Designing a nanobody against a PRD domain-containing protein

The target is a PRD domain-containing protein, or possibly one domain of it. Its binding site is mostly helical, with adjoining loops, and mixes nonpolar, polar and charged side chains.

Target sequence: MRRTVMDDQLALRIQLFREGGQVKPEVADFVAAELAALEAEGHLVTEATAAMLTSHLMMAVGRLLNGEPIEQFLTDDQVAAELADHPEAVVRARAVAARAERELGAALPESEINFLGMHLAVLARHSPPAATS

Starting nanobody: QVQLQESGGGLVQAGGSLRLSCAGSGRTFLIVVMAWFRQAPGKEREFVSSITWSDGSTVYRDSVKGRFTIARDNAANAVYLQMNSLKPEDTAVYYCAALLDDRFVAYWGQGTQVTVSS

In silico complex, binder last:
């Protein structure tokens, strides 16, 4: 195994969210499992490649489970345009959203699935090519 | 966890300039975006500008584009907002914000008053 645990700095990020009360333990565990699955698919999952994805997913799921609205503070119409070129990222984002609903009861709104898709597309761009098959 | 301290507000005549500063302390490793918001009397707090910590990319509210510039100071663990060509409608309390992701403000500063007289 390339690593027995996730990247040290990324793991620290999740730990600090948990310790600071930003998210419940089950949310942190869910996100860690999703990152591990992405790494198992061949993505490079480190602080440099996935800090934003990790923090975003924790905050979005955590807020949704607390009954807090998920609202854009930054309007970015470019999210939809970028996703048009990356249908695989949208498919992956919907799979993550389905698992969040099943495992945590977190029904992510469409706008959040699109943001997640954008972050997954960025992760794929920074990862090595999947030419190992 | 993260404490934010703004400075640099004050009274200025229309057309003038001010530079706001925001120093962060504590667990700043978690911060991914720094932003400025403002709130005029009787209005809701509104976004002004943001900067992504890792790559320095910036976003501006349309009404301030070309007049305001956000920048980061890595050595001082700080961000600033250079405000030029100020207008009376820029009068507000300006708040520094630290975001642990790209959407949700986790920490707010106390605010600094900017007053632009005609």
């Amino acid at each position: 195994m390339r690593r027995t645990v996730m990247d040290d700095q990324l793991a620290l990020r999740i730990q600090l969210f948990r310790e600071g009360g930003q998210v419940k333990p089950e949310v942190a565990d869910f996100v860690a499992a999703e990152l591990a699955a992405l790494e198992a698919e061949g993505h490079l999952v480190t602080e440099a490649t996935a800090a934003m994805l990790t923090s975003h997913l924790m905050m979005a799921v955590g807020r949704l489970l607390n009954g807090e609205p998920i609202e854009q503070f930054l309007t970015d119409d470019q999210v939809a345009a970028e996703l048009a070129d990356h249908p695989e990222a949208v498919v992956r984002a919907r799979a993550v959203a389905a698992r969040a609903e099943r495992e945590l009861g977190a029904a992510l709104p469409e706008s959040e699935i699109n943001f997640l898709g954008m972050h997954l597309a960025v992760l794929a761009r920074h990862s090595p090519p999947a030419a190992t098959s | 966890q993260v404490q934010l301290q703004e400075s640099g507000g004050g009274l200025v005549q229309a057309g003038g300039s001010l530079r706001l500063s925001c120093a962060g302390s504590g667990r700043t490793f978690l911060i991914v975006v720094m932003a400025w918001f403002r709130q005029a009397p009787g209005k809701e707090r509104e976004f002004v500008s943001s900067i992504t910590w890792s790559d320095g990319s910036t976003v501006y509210r349309d009404s301030v584009k070309g007049r305001f510039t956000i920048a980061r100071d890595n050595a001082a663990n700080a961000v600033y907002l250079q405000m030029n060509s100020l207008k009376p409608e820029d009068t507000a309390v300006y708040y520094c914000a630290a975001l642990l992701d790209d959407r949700f403000v986790a920490y707010w500063g106390q605010g600094t008053q900017v007053t632009v007289s005609s």

All structures and binding outcomes here are computed, and none has been measured. Numbering runs sequentially along each chain and follows no antibody scheme. Substitutions are always in the binder, whose three binding loops are CDR1, CDR2 and CDR3. Each variant is made from and compared with the working design, meaning the best so far, and only improvements are carried forward.

1. R103L replaces a CDR3 arginine that lies against the target's His56, Gln72 and Phe115 and forms a salt bridge with its Glu112. Would binding suffer? Result: Yes, predicted binding suffers. No reliable bound arrangement emerges. Leucine can pack against a surface but cannot pair with glutamate, so the lost charge and reach probably matter.

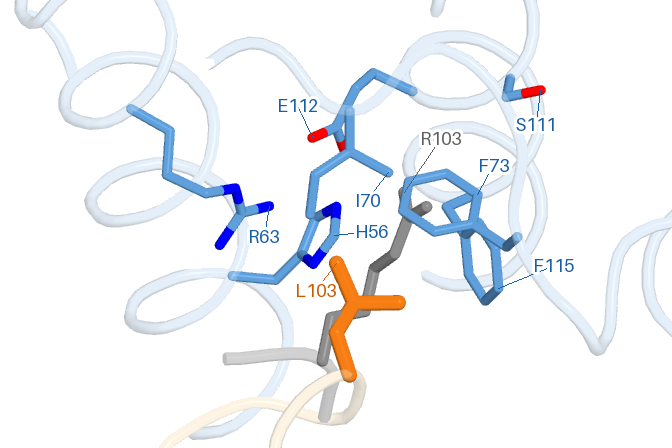
R103L is shown near target His56, Glu112 and Phe115, with the old side chain gray, the new one orange and target residues blue. Here and below, any dashes link polar atoms that lie close in one sampled model; the text follows the consensus of the predictions, so the two can differ.

2. F29M and L30Q alter CDR1, and D102N alters CDR3. Phe29 touches target Leu12, Arg13, Leu16 and Glu47, while Leu30 touches target Arg13, Leu16 and Phe17. Asp102 meets target Met52 and hydrogen-bonds to His56 and His119. Would one anticipate weaker binding? Result: Yes, weaker binding is predicted. The binder's placement becomes uncertain. Reduced nonpolar packing and the lost charge could both contribute.

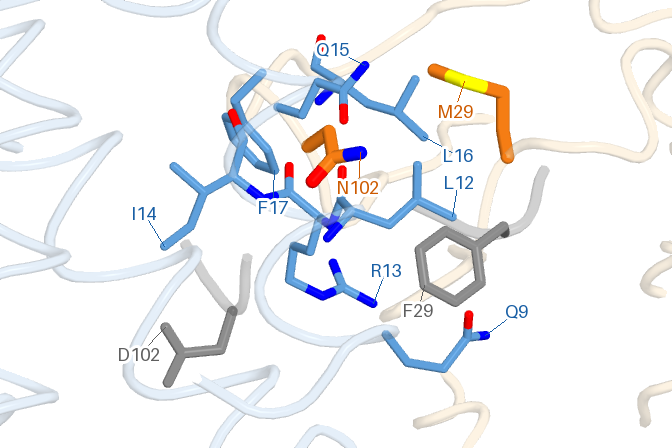
D102N and F29M are overlaid on the earlier design's pose, with target Leu12, Arg13 and Leu16.

3. D101E and F104Y change CDR3, where Asp101 contacts target Ser55, His56 and Met59, and Phe104 contacts target Met59, Ala60, Arg63 and Ile70. Does the pair strengthen or weaken the complex? Result: It greatly weakens the modelled complex. There is no dependable pose to inspect, but both side chains grow, so crowding is plausible.

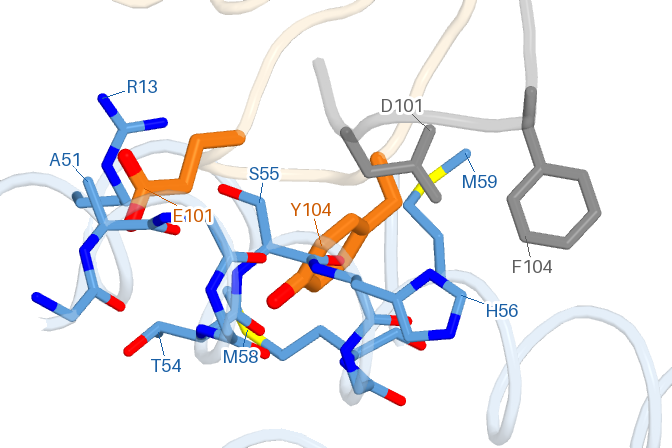
F104Y and D101E are overlaid on the earlier pose, with target Ser55, His56 and Met59.

4. R27F and L30T change CDR1. Arg27 touches target Leu16 and pairs with its Glu19, while Leu30 rests on target Arg13, Leu16 and Phe17. Plainly, does this help or harm binding? Result: It harms predicted binding severely. The binder finds no convincing placement, perhaps because a salt bridge and some nonpolar cover are removed together.

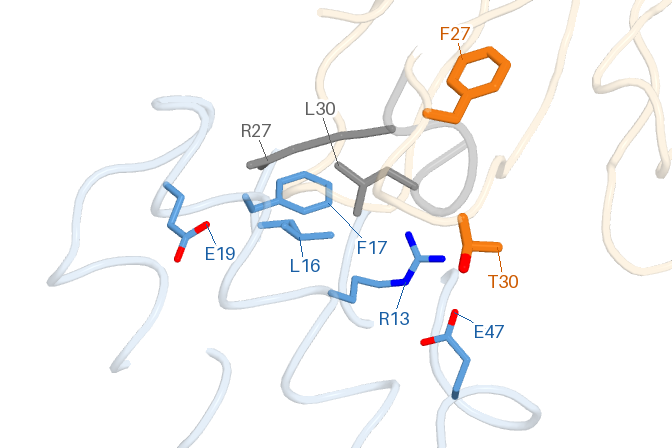
L30T and R27F are overlaid on the earlier pose, with target Leu16, Phe17 and Glu19.

5. S54Y and S57R replace CDR2 serines that have no consistent target contact. In CDR3, F104S removes the ring lying against target Met59, Ala60, Arg63 and Ile70. Would this be a gain or a loss? Result: A large predicted gain, and all three enter the working design. Tyr54 reaches target Met52, Arg57 forms a salt bridge with target Glu82, and Ser104 hydrogen-bonds to target Arg63. Elsewhere in the binder, Asp101 gains a salt bridge to that same arginine, Arg103 a hydrogen bond to target Ser111, and Phe29 a contact with target Gln9. Longer CDR2 side chains may widen the interface while the small serine lets CDR3 settle, but their shares cannot be separated.

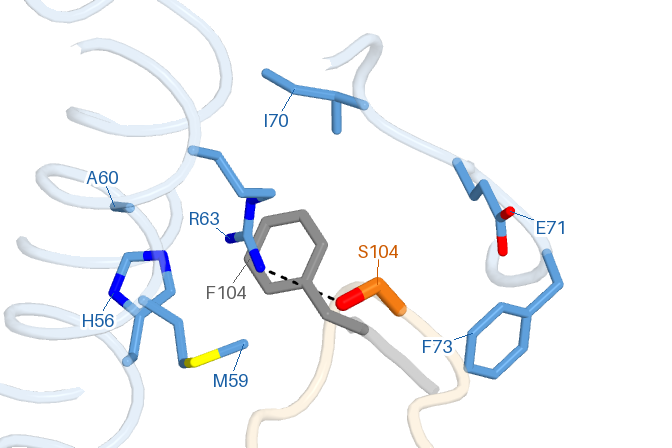
F104S is shown with target Met59, Ala60, Arg63 and Ile70.

6. R103Y replaces the CDR3 arginine, which now contacts target His56, Arg63, Ile70 and Phe115 and bonds with Ser111 and Glu112. If it were made, would binding suffer? Result: Yes, predicted binding suffers badly. No trustworthy pose results. Tyrosine offers bulk and a hydroxyl, which apparently cannot stand in for a flexible, positively charged side chain.

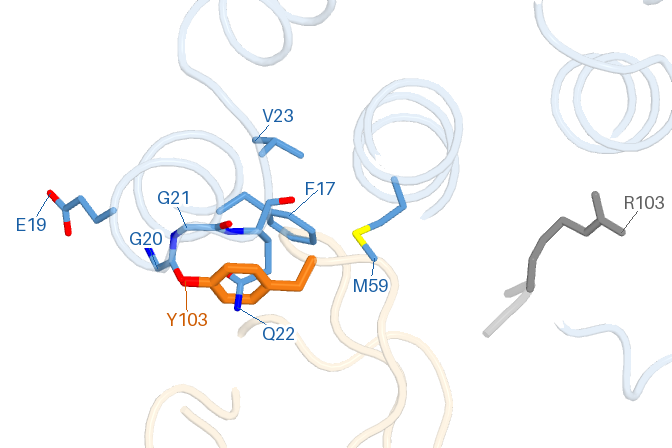
R103Y is overlaid on the earlier pose, with target Phe17, Gln22 and Met59.

7. T52Y replaces a CDR2 threonine that only grazes the target's Met52. Would one anticipate poorer binding than with the working design? Result: No, better binding is predicted, and Tyr52 is kept. Its ring lies against the methionine, while binder Tyr54 leaves that residue for target Glu47 and Ala48, hydrogen-bonding to the glutamate. Aromatic rings pack well with methionine, and the two tyrosines probably cover more of this helical surface than one can.

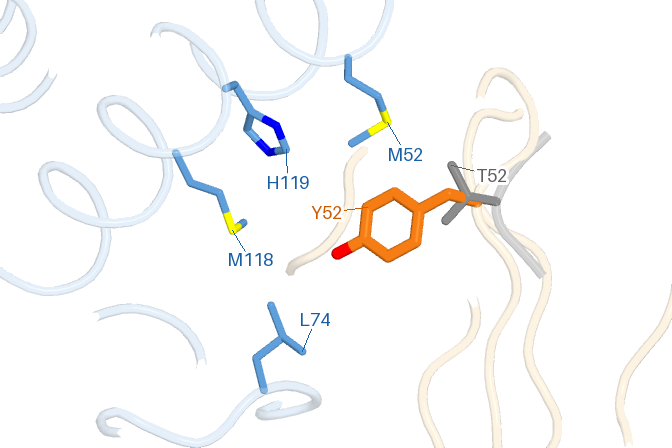
T52Y is shown with target Met52, Leu74, Met118 and His119.

8. V32I enlarges a CDR1 valine resting on target Met52. R103W replaces the CDR3 arginine that bonds with target Ser111, Glu112 and the backbone of Glu71. Does this strengthen or weaken the complex? Result: It sharply weakens the predicted complex. The new contacts are uncertain. Losing arginine is the likelier cause, given the single substitutions there, though isoleucine may contribute.

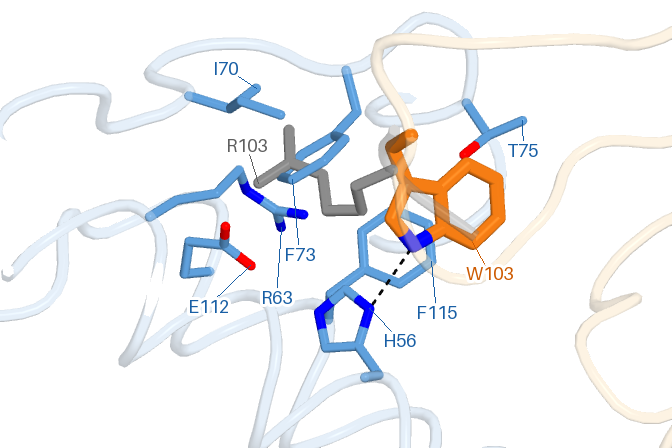
R103W is shown with target His56, Ile70, Glu112 and Phe115.

9. L30A, R57P and D102Q span all three loops. Leu30 touches target Arg13, Leu16 and Phe17, and Arg57 pairs with target Glu82. Asp102 contacts target Met52 and Phe115 and hydrogen-bonds to His119. Do they help or harm? Result: They do great harm to predicted binding. No clear pose remains. Lost packing, lost charges and proline's constraint on the backbone are all possible causes.

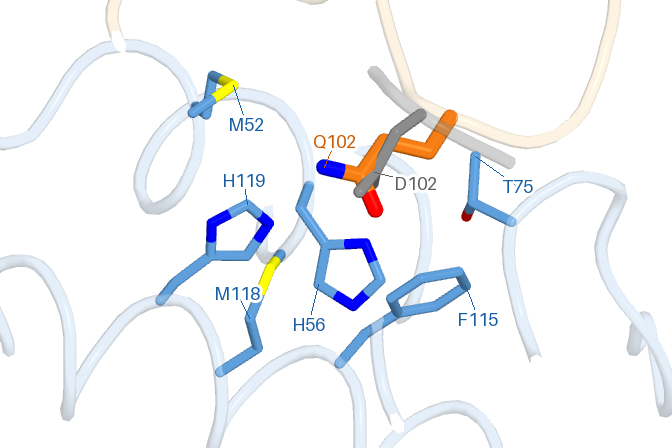
D102Q is shown with target Met52, Phe115 and His119.

10. L100I, D102G and R103V rework CDR3. Leu100 sits against target Phe17, Gln22 and Met59, Asp102 bonds to target His119, and Arg103 to target Glu71, Ser111 and Glu112. Is this a gain or a loss? Result: A large predicted loss. The binder cannot be placed reliably. Removing two neighbouring charged side chains probably dismantles much of the loop's polar network, and glycine may loosen it further.

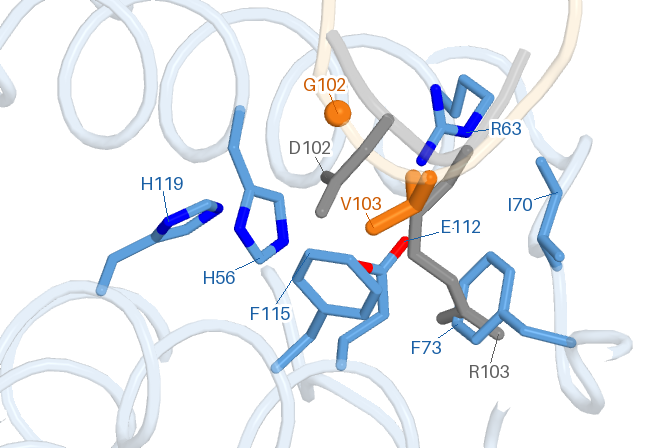
R103V and D102G are shown with target Glu112, Phe115 and His119.

11. A106D puts a negative charge at a CDR3 position with no lasting target contact. Would binding suffer? Result: Yes, computed binding suffers greatly. Asp106 only brushes target Met59, and binder Arg103 has its charge close to the likewise positive target Arg63. Binder Phe47 shifts from target Phe73 to Leu74, while binder Tyr54 and Val59 lose target Ala48 and Leu74, respectively. An unpaired charge may disturb the loop, though these shifts do not fully explain so large a drop.

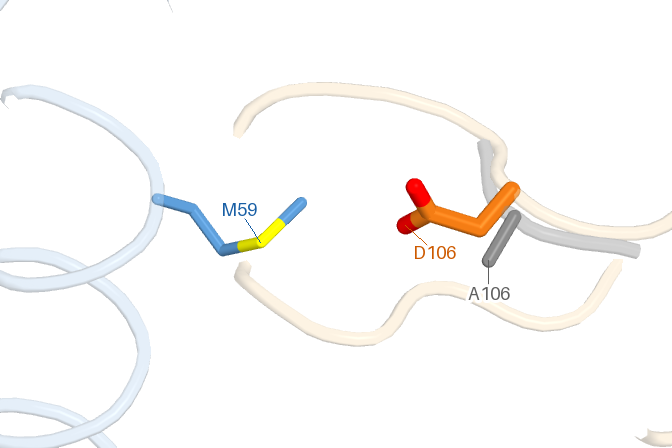
A106D is shown with target Met59.

12. F29E replaces the CDR1 ring that touches target Gln9, Leu12, Arg13, Leu16 and Glu47. In CDR3, L100T replaces the leucine on target Phe17, Gln22 and Met59, and R103V the arginine paired with target Glu112. Would one anticipate weaker binding? Result: Yes, far weaker binding is predicted. The pose is unresolved. Beyond the loss of arginine, polar side chains probably suit these largely nonpolar patches poorly.

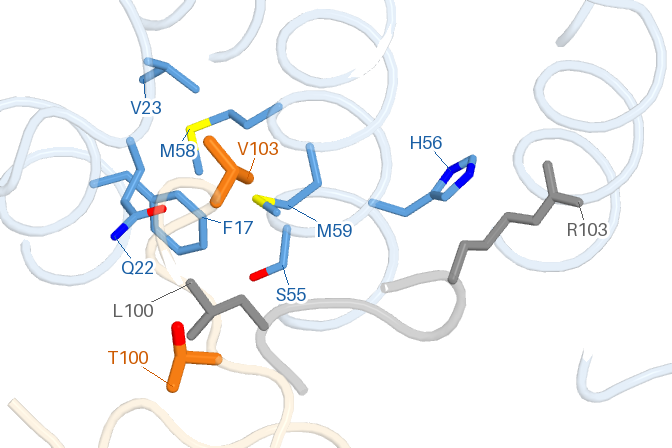
R103V and L100T are overlaid on the earlier pose, with target Phe17, Gln22 and Met59.

13. V59P changes a CDR2 valine touching target Leu74. D101S changes the CDR3 aspartate that contacts target Ser55, His56 and Met59 and pairs with Arg63. Does this strengthen or weaken the complex? Result: It weakens the modelled complex greatly. No credible placement is found. Serine cannot keep the salt bridge and proline may distort the backbone, so either could be responsible.

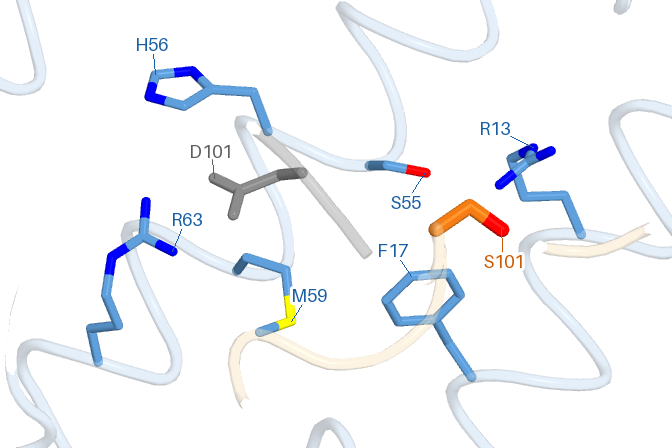
D101S is overlaid on the earlier pose, with target His56, Met59 and Arg63.

14. V32N makes the CDR1 contact with target Met52 polar. R103G removes the CDR3 side chain that reaches target Ser111, Glu112 and Phe115. Put plainly, does this help or harm? Result: It harms predicted binding heavily. The new contacts cannot be read with confidence. The outcome matches the other replacements of Arg103, leaving asparagine's own effect unknown.

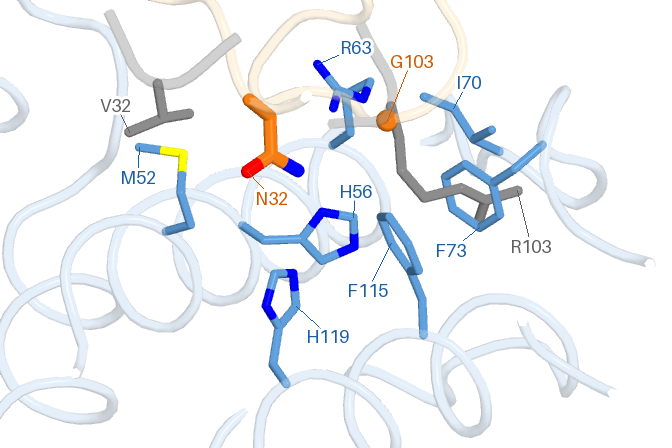
R103G and V32N are shown with target Met52, His56 and Phe115.

15. D102N, now alone, neutralizes the CDR3 aspartate that touches target Met52 and Phe115 and hydrogen-bonds to His119. Would it be a gain or a loss? Result: A predicted loss. Asparagine keeps all three contacts, although binder Tyr54 loses target Ala48 and binder Arg103 loses its bond to the backbone of target Ser111. The local contacts do not explain the decline, but a carboxylate may be a better partner for histidine than an amide.

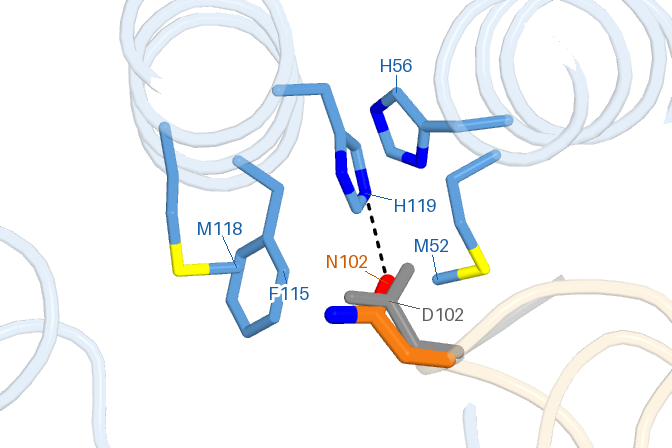
D102N is shown with target Met52, His56, Phe115 and His119.

16. V33L in CDR1 and Y52W in CDR2 enlarge two residues resting on target Met52, while L99V shortens a CDR3 contact with target Phe73. If these were made, would binding suffer? Result: Yes, predicted binding falls steeply. The bound geometry is unclear. Two larger groups may crowd the methionine, and valine may fall short of the phenylalanine.

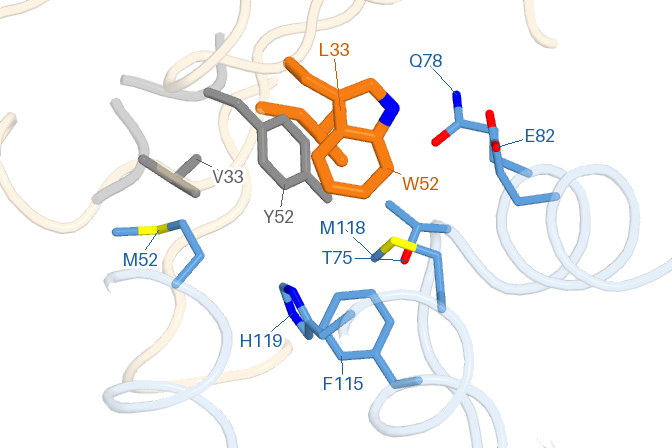
Y52W and V33L are shown with target Met52, Phe115 and His119.

17. V32E changes the CDR1 valine on target Met52. In CDR2, W53L replaces a tryptophan without a regular target partner, and Y54S the tyrosine on target Glu47, Ala48 and Ala51. Would one anticipate poorer binding? Result: Yes, much poorer binding is predicted. Glu32 still touches the methionine and gains a salt bridge with target Arg13, but neither Leu53 nor Ser54 holds a contact. Binder Phe29 loses target Leu12 and its backbone bond to Arg13, and binder Arg103 loses target His56. The new salt bridge seemingly cannot repay these losses.

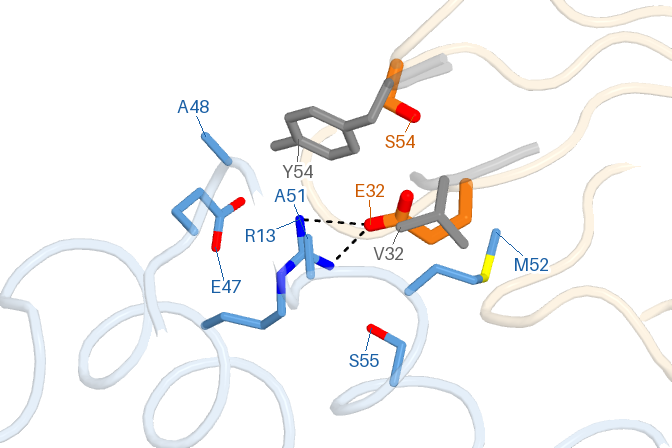
V32E and Y54S are shown with target Arg13, Glu47, Ala48 and Met52.

18. L99S and L100F replace adjacent CDR3 leucines, the first on target Phe73 and the second on target Phe17, Gln22 and Met59. Does the pair strengthen or weaken the complex? Result: It strengthens the predicted complex, and both are kept. Phe100 retains the same partners, while Ser99 hardly reaches target Phe73. Binder Val105 now meets that ring, binder Phe37 meets target Glu71, and the backbone of binder Tyr60 bonds to target Gln78. Contacts with target Ser55 and the Ser111 backbone are lost. Phenylalanine may fill its patch better while serine lets neighbours approach, but neither is tested alone.

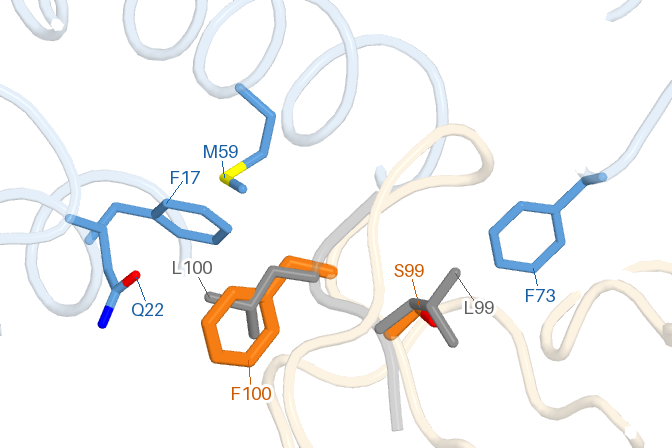
L100F and L99S are shown with target Phe17, Gln22, Met59 and Phe73.

The best design overall carries T52Y, S54Y, S57R, L99S, L100F and F104S. It is predicted to bind far better than the start, with a confidently modelled interface.

Final sequence: QVQLQESGGGLVQAGGSLRLSCAGSGRTFLIVVMAWFRQAPGKEREFVSSIYWYDGRTVYRDSVKGRFTIARDNAANAVYLQMNSLKPEDTAVYYCAASFDDRSVAYWGQGTQVTVSS

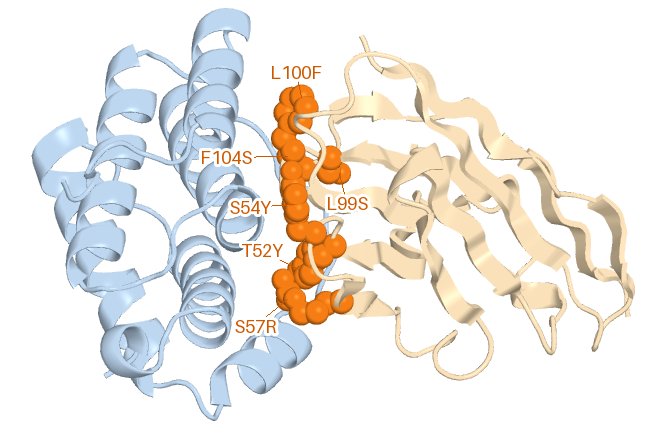
The final complex shows the target in pale blue and the binder in pale orange, with side chains that differ from the start as orange spheres.

What does this target want from a binder? The predictions favor a charged centre in CDR3. Arg103 pairs with target Glu112, and Asp102 bonds to target His119; single substitutions support keeping both. Asp101 and a small, polar Ser104 engage target Arg63, although their evidence comes only from combined substitutions.

Around that centre, the predictions favor aromatic and nonpolar packing. Binder Phe29 and Leu30 cover the helix around target Leu16, Phe100 lies against target Phe17 and Met59, and Val32 and Tyr52 rest on target Met52. Tyr52 is the only gain isolated by a single substitution. Binder Tyr54 adds packing and a hydrogen bond at target Glu47, while framework Phe37 and Phe47 help enclose target Phe73. The salt bridge from binder Arg57 is absent from the final interface, so its value is uncertain.

The predictions argue against replacing Arg103, neutralizing Asp102 or putting aspartate at binder position 106. Less directly, they disfavor proline in CDR2, smaller or more polar residues at the nonpolar CDR1 contacts, and further bulk around target Met52.